The target is the basic phospholipase A2 homolog MitTx-beta from Micrurus tener tener.

Target sequence: NLNQFRLMIKCTNDRVWADFVDYGCYCVARDSNTPVDDLDRCCQAQKQCYDEAVKVHGCKPLVMFYSFECRYLASDLDCSGNNTKCRNFVCNCDRTATLCILTATYNRNNHKIDPSRCQ

Starting minibinder sequence: DKEDLDELILLKHAISELYRSDLDDEDVDDVFKIAIQAVDEFKDIYGDELKEIKKLRKDHLNGKKGTRKKLLKVLKKVYKRHKEIAREKKAAQ

A model of the two together, with the target as the first chain:
């Protein structure tokens, strides 16, 4: 769920969780039509991964608790400790999103943008 | 404070998920785990609520009914209180 994703971000990124919430049109776990930049595209891909978890595997990514390990080499996230297919799948959705976000530029102007820009 | 904002986001998220109509018993236990994590970060303030949530989780795992509604009530109380704390810190700056 989003707290595990928050802990992944906290482990790998100097930027606080609140800076990602309501970023662009997709961050975090929002559905929209048009990402506004590369960081928002990371969150779009995360949403698509969550949609696959729901539709194909019957998972509930926003509710589901999972475990992960964060190793001190930057971005060394490990989902292998999860005991169910759903827990492992959702953990990897968040892992992929976290690694994507690490390579993207954060643009302050794309935080809490006017919703009309997300049509 | 940045941690206060994270707390409010997590509490609001957990509250929102408790309104879903499609949660089974395992899903509800996962929300209990979220709630415990969020409240434990501020256990100096919410020690009594943390104890209450842990007791409710045990009752839930033992099949007792009504624990979901009680969890929702506790989380709303913590959320309201934490909004006040965050507002008071901002006013003191």
């Amino acid at each position: 769920n989003l707290n595990q994703f928050r802990l992944m971000i906290k482990c790998t990124n100097d930027r606080v969780w609140a800076d990602f919430v309501d970023y662009g049109c997709y961050c975090v776990a929002r559905d929209s039509n048009t990402p506004v930049d590369d960081l928002d595209r990371c969150c779009q891909a995360q949403k698509q991964c969550y949609d696959e978890a729901v539709k194909v595997h019957g998972c509930k990514p926003l509710v589901m608790f999972y475990s992960f390990e964060c190793r001190y080499l930057a971005s060394d996230l490990d989902c292998s400790g999860n005991n169910t297919k759903c827990r492992n799948f959702v953990c990897n959705c968040d892992r992929t999103a976290t690694l994507c976000i690490l390579t993207a530029t954060y643009n302050r102007n794309n935080h809490k943008i006017d919703p009309s820009r997300c049509q | 404070d940045k941690e206060d904002l994270d707390e409010l986001i997590l509490l609001k998220h957990a509250i929102s998920e408790l309104y879903r109509s499609d949660l089974d018993d395992e899903d509800v236990d996962d929300v209990f785990k979220i709630a415990i994590q969020a409240v434990d970060e501020f256990k100096d303030i919410y020690g009594d609520e943390l104890k209450e949530i842990k007791k409710l989780r045990k009752d839930h795992l033992n099949g007792k009914k009504g624990t979901r509604k009680k969890l929702l009530k506790v989380l709303k109380k913590v959320y309201k209180r934490h909004k006040e704390i965050a507002r008071e810190k901002k006013a003191a700056q």

All structures and binding outcomes described here were predicted by computation, and none was measured in an experiment.

The first step was Lys33→Ile in the binder's second helix, where the lysine lay against target Phe65, near the like charge of target Arg87. The variant scored below the starting design and could not be placed reliably on the target. Removing a possible repulsion was evidently not enough, perhaps because branched isoleucine suited this helical site poorly.

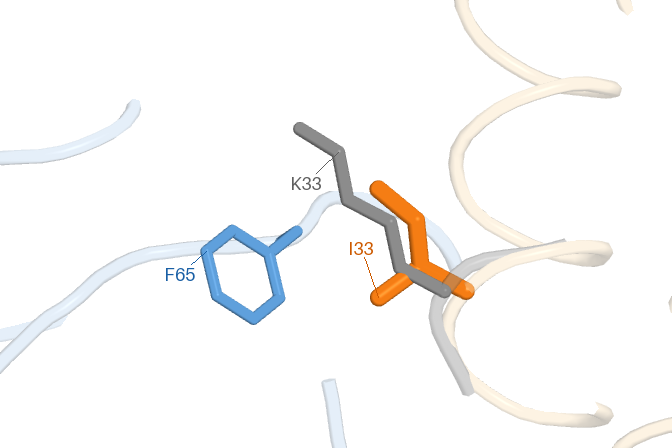
Binder Lys33→Ile beside target Phe65, with the old side chain in gray, the new one in orange and the target in blue. Here and below, any dashes link polar atoms that lie close in one sampled model; a bond that most other predictions lack is treated as absent in the text.

Next came His13→Phe + Gln37→Thr. In the first helix, His13 touched target Leu2 and Leu62 and hydrogen-bonded to the Leu62 backbone. In the second, Gln37 hydrogen-bonded to target Asn3 and Gln4 and rested on Phe65. The pair scored far below the start, with no dependable bound structure. Threonine may have been too short to make glutamine's bonds, although this step could not separate the changes.

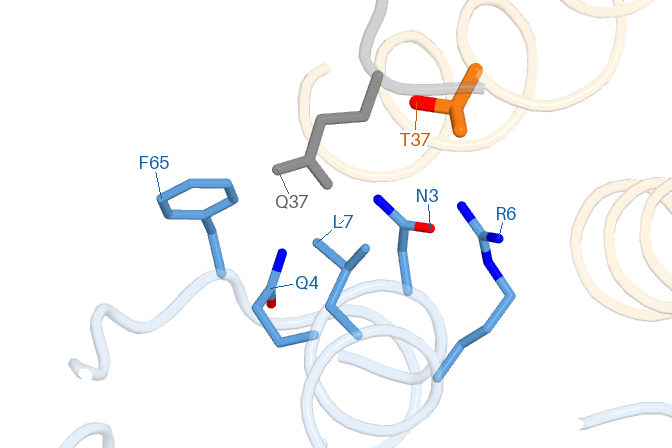
Binder Gln37→Thr among target Asn3, Gln4, Arg6, Leu7 and Phe65.

Asp6→Glu + Glu17→Leu altered the first helix. Asp6 formed a salt bridge with target Arg6, touched Trp17 and hydrogen-bonded to the Ala18 backbone, while Glu17 lay against target Leu62 and Val63. Scoring far above the start, this variant became the working design. Glu6 kept the old interactions and added packing on target Ala18 and a bond to the Trp17 backbone. Leu17 met the same hydrophobic pair as before, now without a charge. Longer reach, a better nonpolar match or both could explain the gain.

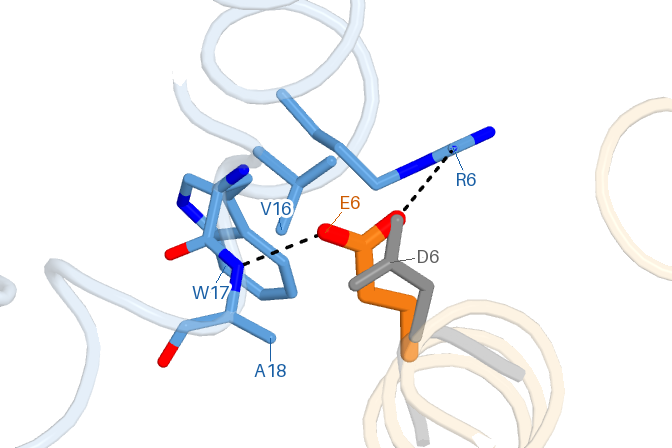
Binder Asp6→Glu with target Arg6, Val16, Trp17 and Ala18.

On that background, Leu10→Lys + Arg20→Ile replaced a first-helix leucine nestled against target Asn3, Arg6 and Trp17, and a loop arginine touching target Val63. The result scored far below the working design, and its position on the target was uncertain. One plausible cause was the new positive charge beside target Arg6.

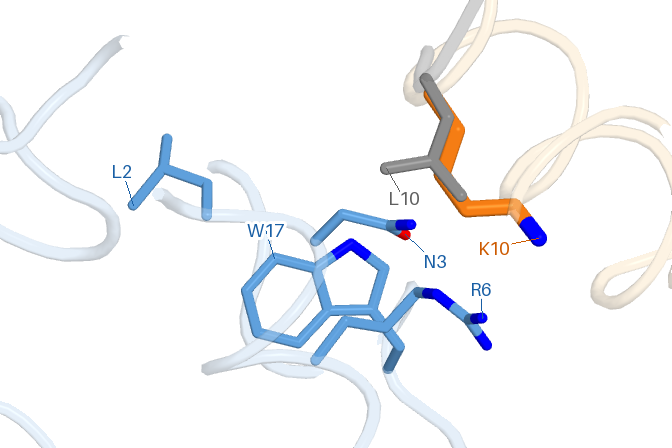
Binder Leu10→Lys with target Leu2, Asn3, Arg6 and Trp17.

Glu6→Trp + Asp27→Ala exchanged two acidic residues. Glu6 engaged target Arg6 and the backbone of Trp17 and Ala18, while Asp27, in the second helix, paired with target Lys60 and touched Val63. This step scored far below the working design. No convincing complex emerged, but neither replacement could form a salt bridge, which probably mattered.

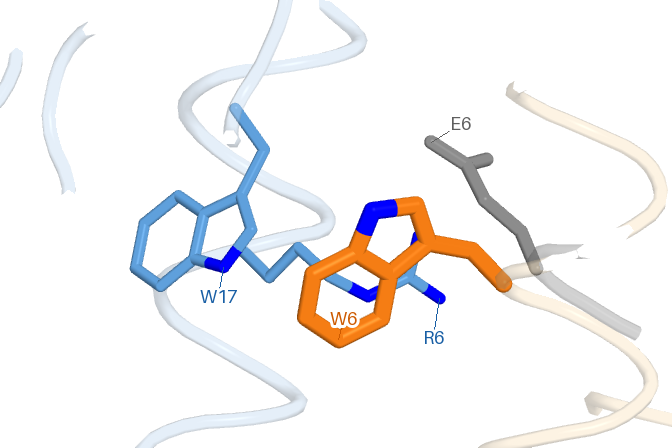
Binder Glu6→Trp near target Arg6 and Trp17, with the old binder laid onto the new pose.

Lys2→Arg changed a residue at the start of the first helix that touched target Val16 and formed a salt bridge with Asp19. Arginine scored below the working design's lysine. It kept both interactions, so the contacts did not explain the drop.

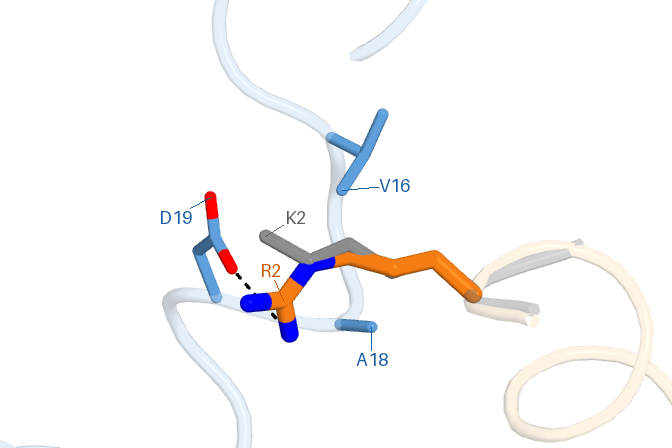
Binder Lys2→Arg beside target Val16, Ala18 and Asp19.

His13→Phe + Ile34→Met revisited the histidine lying on target Leu2 and Leu62, along with a second-helix isoleucine that touched target Asn1. The combination scored above the working design, and both changes were carried forward. Phe13 lost the backbone hydrogen bond but stayed against both leucines, and Met34 reached target Asn3 as well as Asn1, plausibly through its longer, flexible chain. With Phe13 tolerated here, Gln37→Thr became the likelier cause of the second step's drop.

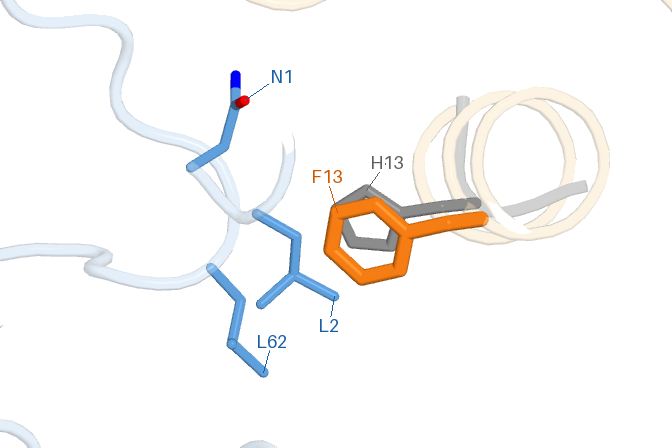
Binder His13→Phe with target Asn1, Leu2 and Leu62.

In Asp27→Phe + Lys33→Tyr, aromatic rings replaced the aspartate paired with target Lys60 and the lysine on target Phe65. Together they scored far below the working design. Phe27 touched target Lys60, Val63 and Met64, Tyr33 stayed on Phe65, and binder Asp24 took over the bridge to Lys60. Although other contacts appeared, binder Glu26 lost its bridge to target Arg87, and binder Arg20 and Leu23 left Val63. The added bulk may have unsettled this region.

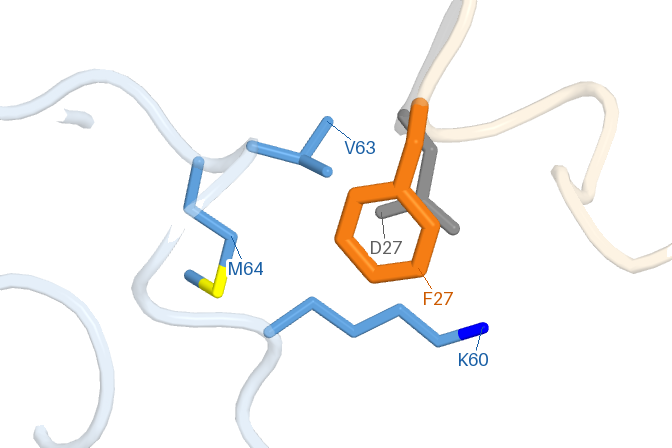
Binder Asp27→Phe with target Lys60, Val63 and Met64.

Leu5→Phe + Asp22→Tyr followed. Leu5, in the first helix, touched target Ala18, and the backbone of loop residue Asp22 hydrogen-bonded to target Lys60. This variant scored far below the working design. Phe5 still met Ala18, but Tyr22 leaned on Lys60 without the bond, and binder Arg20 left target Val63. A shifted loop may have outweighed new contacts with target Leu7 and Lys10.

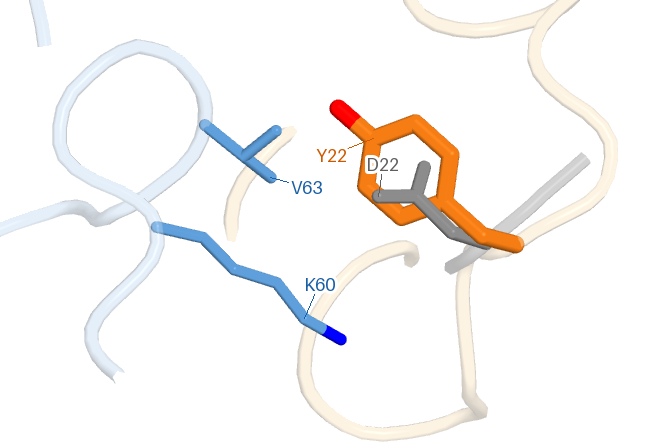
Binder Asp22→Tyr near target Lys60 and Val63.

Glu6→Gln put a neutral side chain of similar size in place of the one paired with target Arg6. It scored below the working design. Gln6 preserved the hydrogen bonds to the backbone of target Trp17 and Ala18 but lost the salt bridge and the packing on Ala18, suggesting that charge mattered here in addition to reach.

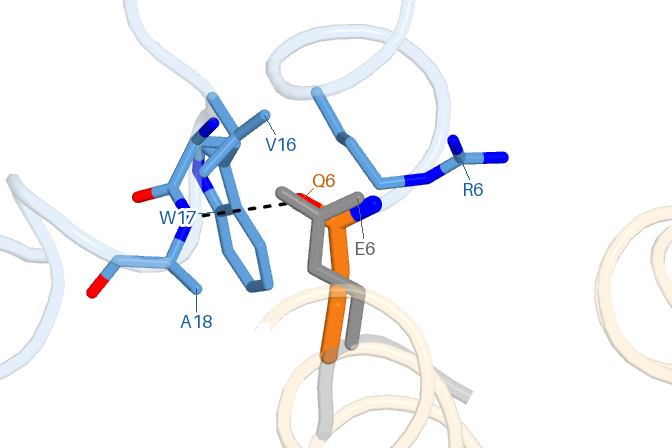
Binder Glu6→Gln with target Arg6, Val16, Trp17 and Ala18.

Asp22→Trp + Gln37→Phe changed the loop residue whose backbone bonded to target Lys60 and the glutamine that bonded to target Asn3 and Gln4. The score fell far below that of the working design, and the binding arrangement was unresolved. Phenylalanine could not have supplied glutamine's hydrogen bonds, though a large ring in the loop may also have been costly.

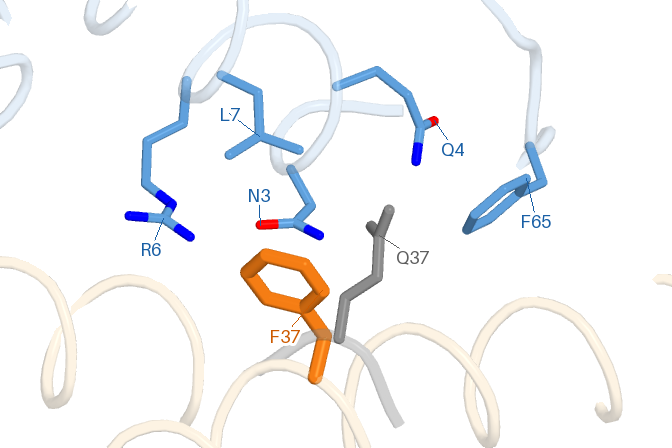
Binder Gln37→Phe among target Asn3, Gln4, Arg6, Leu7 and Phe65.

Leu17→Val + Leu23→Ala shortened two side chains resting on target Val63, one in the first helix and one in the loop. The variant scored about level with the working design and was not adopted. Val17 still touched Val63, while Ala23 had no lasting contact and several neighbouring interactions lapsed. New packing, including binder Phe13 on target Val63, may have compensated.

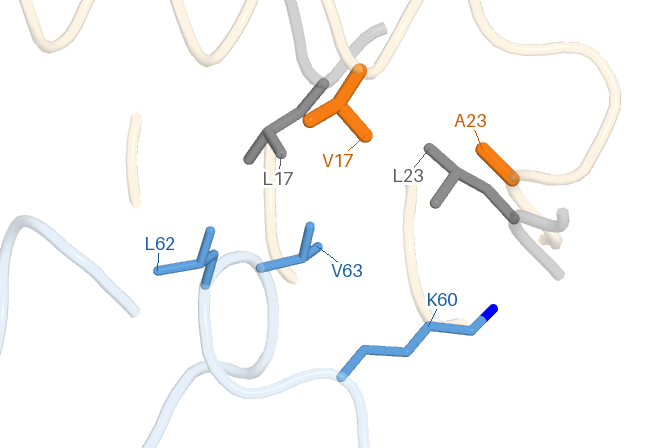
Binder Leu17→Val + Leu23→Ala with target Lys60, Leu62 and Val63.

Asp24→Asn removed the charge from a loop residue that only grazed target Lys60. The score was essentially unchanged, and the working design stayed as it was. Asn24 made equally marginal contact, consistent with a minor role for this position.

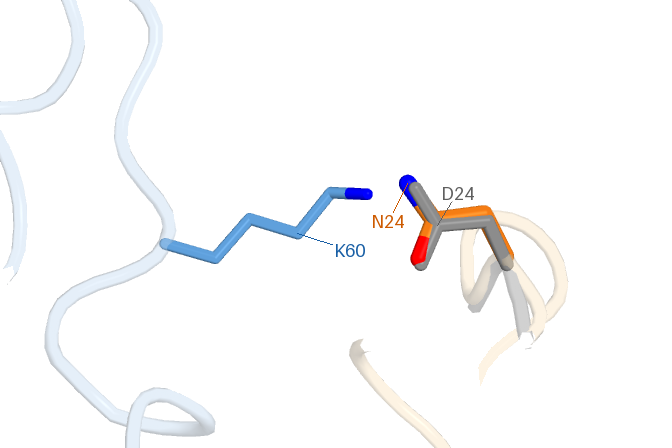
Binder Asp24→Asn near target Lys60.

Asp1→Ser + Phe13→His changed the binder's first residue, which had no stable target contact, and the ring lying on target Leu2 and Leu62. This pair scored on a par with the working design and was not kept. Ser1 remained unengaged, while His13 touched Leu2 and regained its bond to the Leu62 backbone. That bond and phenylalanine's packing seemed roughly interchangeable, hinting that Met34 had supplied the seventh step's gain.

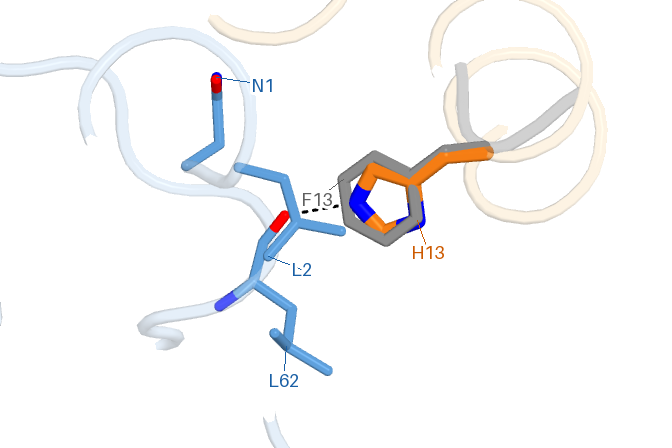
Binder Phe13→His with target Asn1, Leu2 and Leu62.

With Leu5→Lys + Arg20→Pro, the residues replaced were those touching target Ala18 and Val63, respectively. The outcome was a score below the working design's. Lys5 still met Ala18 but approached the like charge of target Lys112, and Pro20 made no persistent contact. Repulsion, lost packing or a stiffer loop could each have contributed.

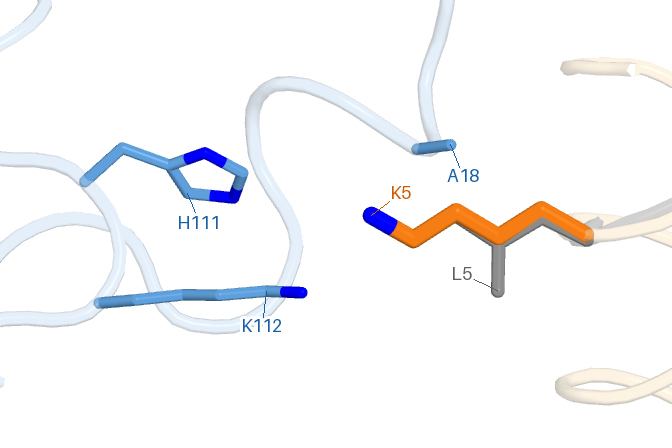
Binder Leu5→Lys with target Ala18, His111 and Lys112.

Ala38→Val enlarged a second-helix residue that just brushed target Asn3. It scored slightly above the working design and was retained. Val38 settled against Asn3, and binder Leu10 gained contact with target Leu2, so the extra methyl groups probably filled a small gap.

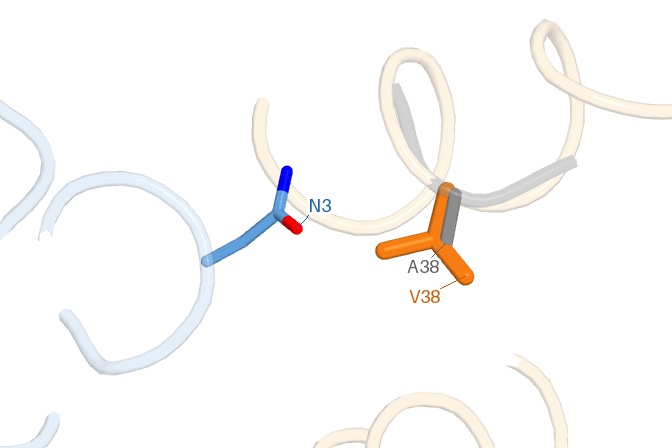
Binder Ala38→Val beside target Asn3.

The best design overall carried Asp6→Glu + His13→Phe + Glu17→Leu + Ile34→Met + Ala38→Val. It scored far above the start, and its interface was predicted with confidence.

Final sequence: DKEDLEELILLKFAISLLYRSDLDDEDVDDVFKMAIQVVDEFKDIYGDELKEIKKLRKDHLNGKKGTRKKLLKVLKKVYKRHKEIAREKKAAQ

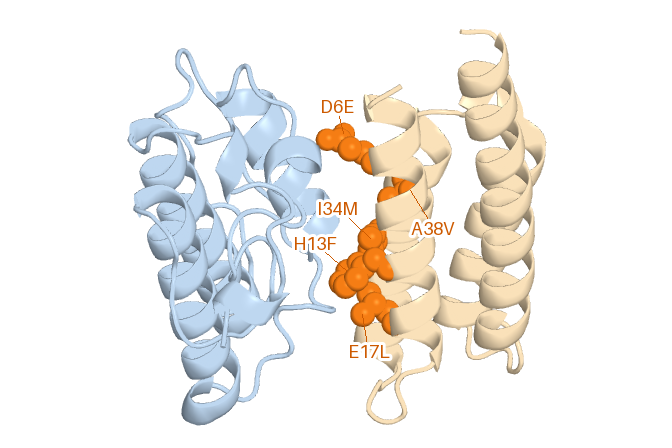
The whole final complex, with the target in pale blue, the binder in pale orange and the side chains that differ from the start as orange spheres.

Against this target, the predictions favored acidic side chains facing basic ones. The clearest case was glutamate at binder position 6, which reached both target Arg6 and the backbone of Trp17 and Ala18. Binder Asp27 paired with target Lys60, binder Glu26 and Asp30 with target Arg87, and binder Glu41 with target Arg6, although the last three acids were never varied.

The favored packing was largely nonpolar: binder Leu10 by target Leu2 and Trp17, leucine or valine at binder position 17 on target Val63, and binder Met34 and Val38 around target Asn3. Binder position 13 accepted phenylalanine or histidine, position 37 appeared to need glutamine's hydrogen bonds, and lysine remained preferred at positions 2 and 33.

The predictions argued against removing the charge at binder position 6. On the less certain evidence of paired changes, they also disfavored replacing Asp27 or Gln37, placing large rings at position 22, and putting lysine at positions 5 or 10, near the target's own positive charges.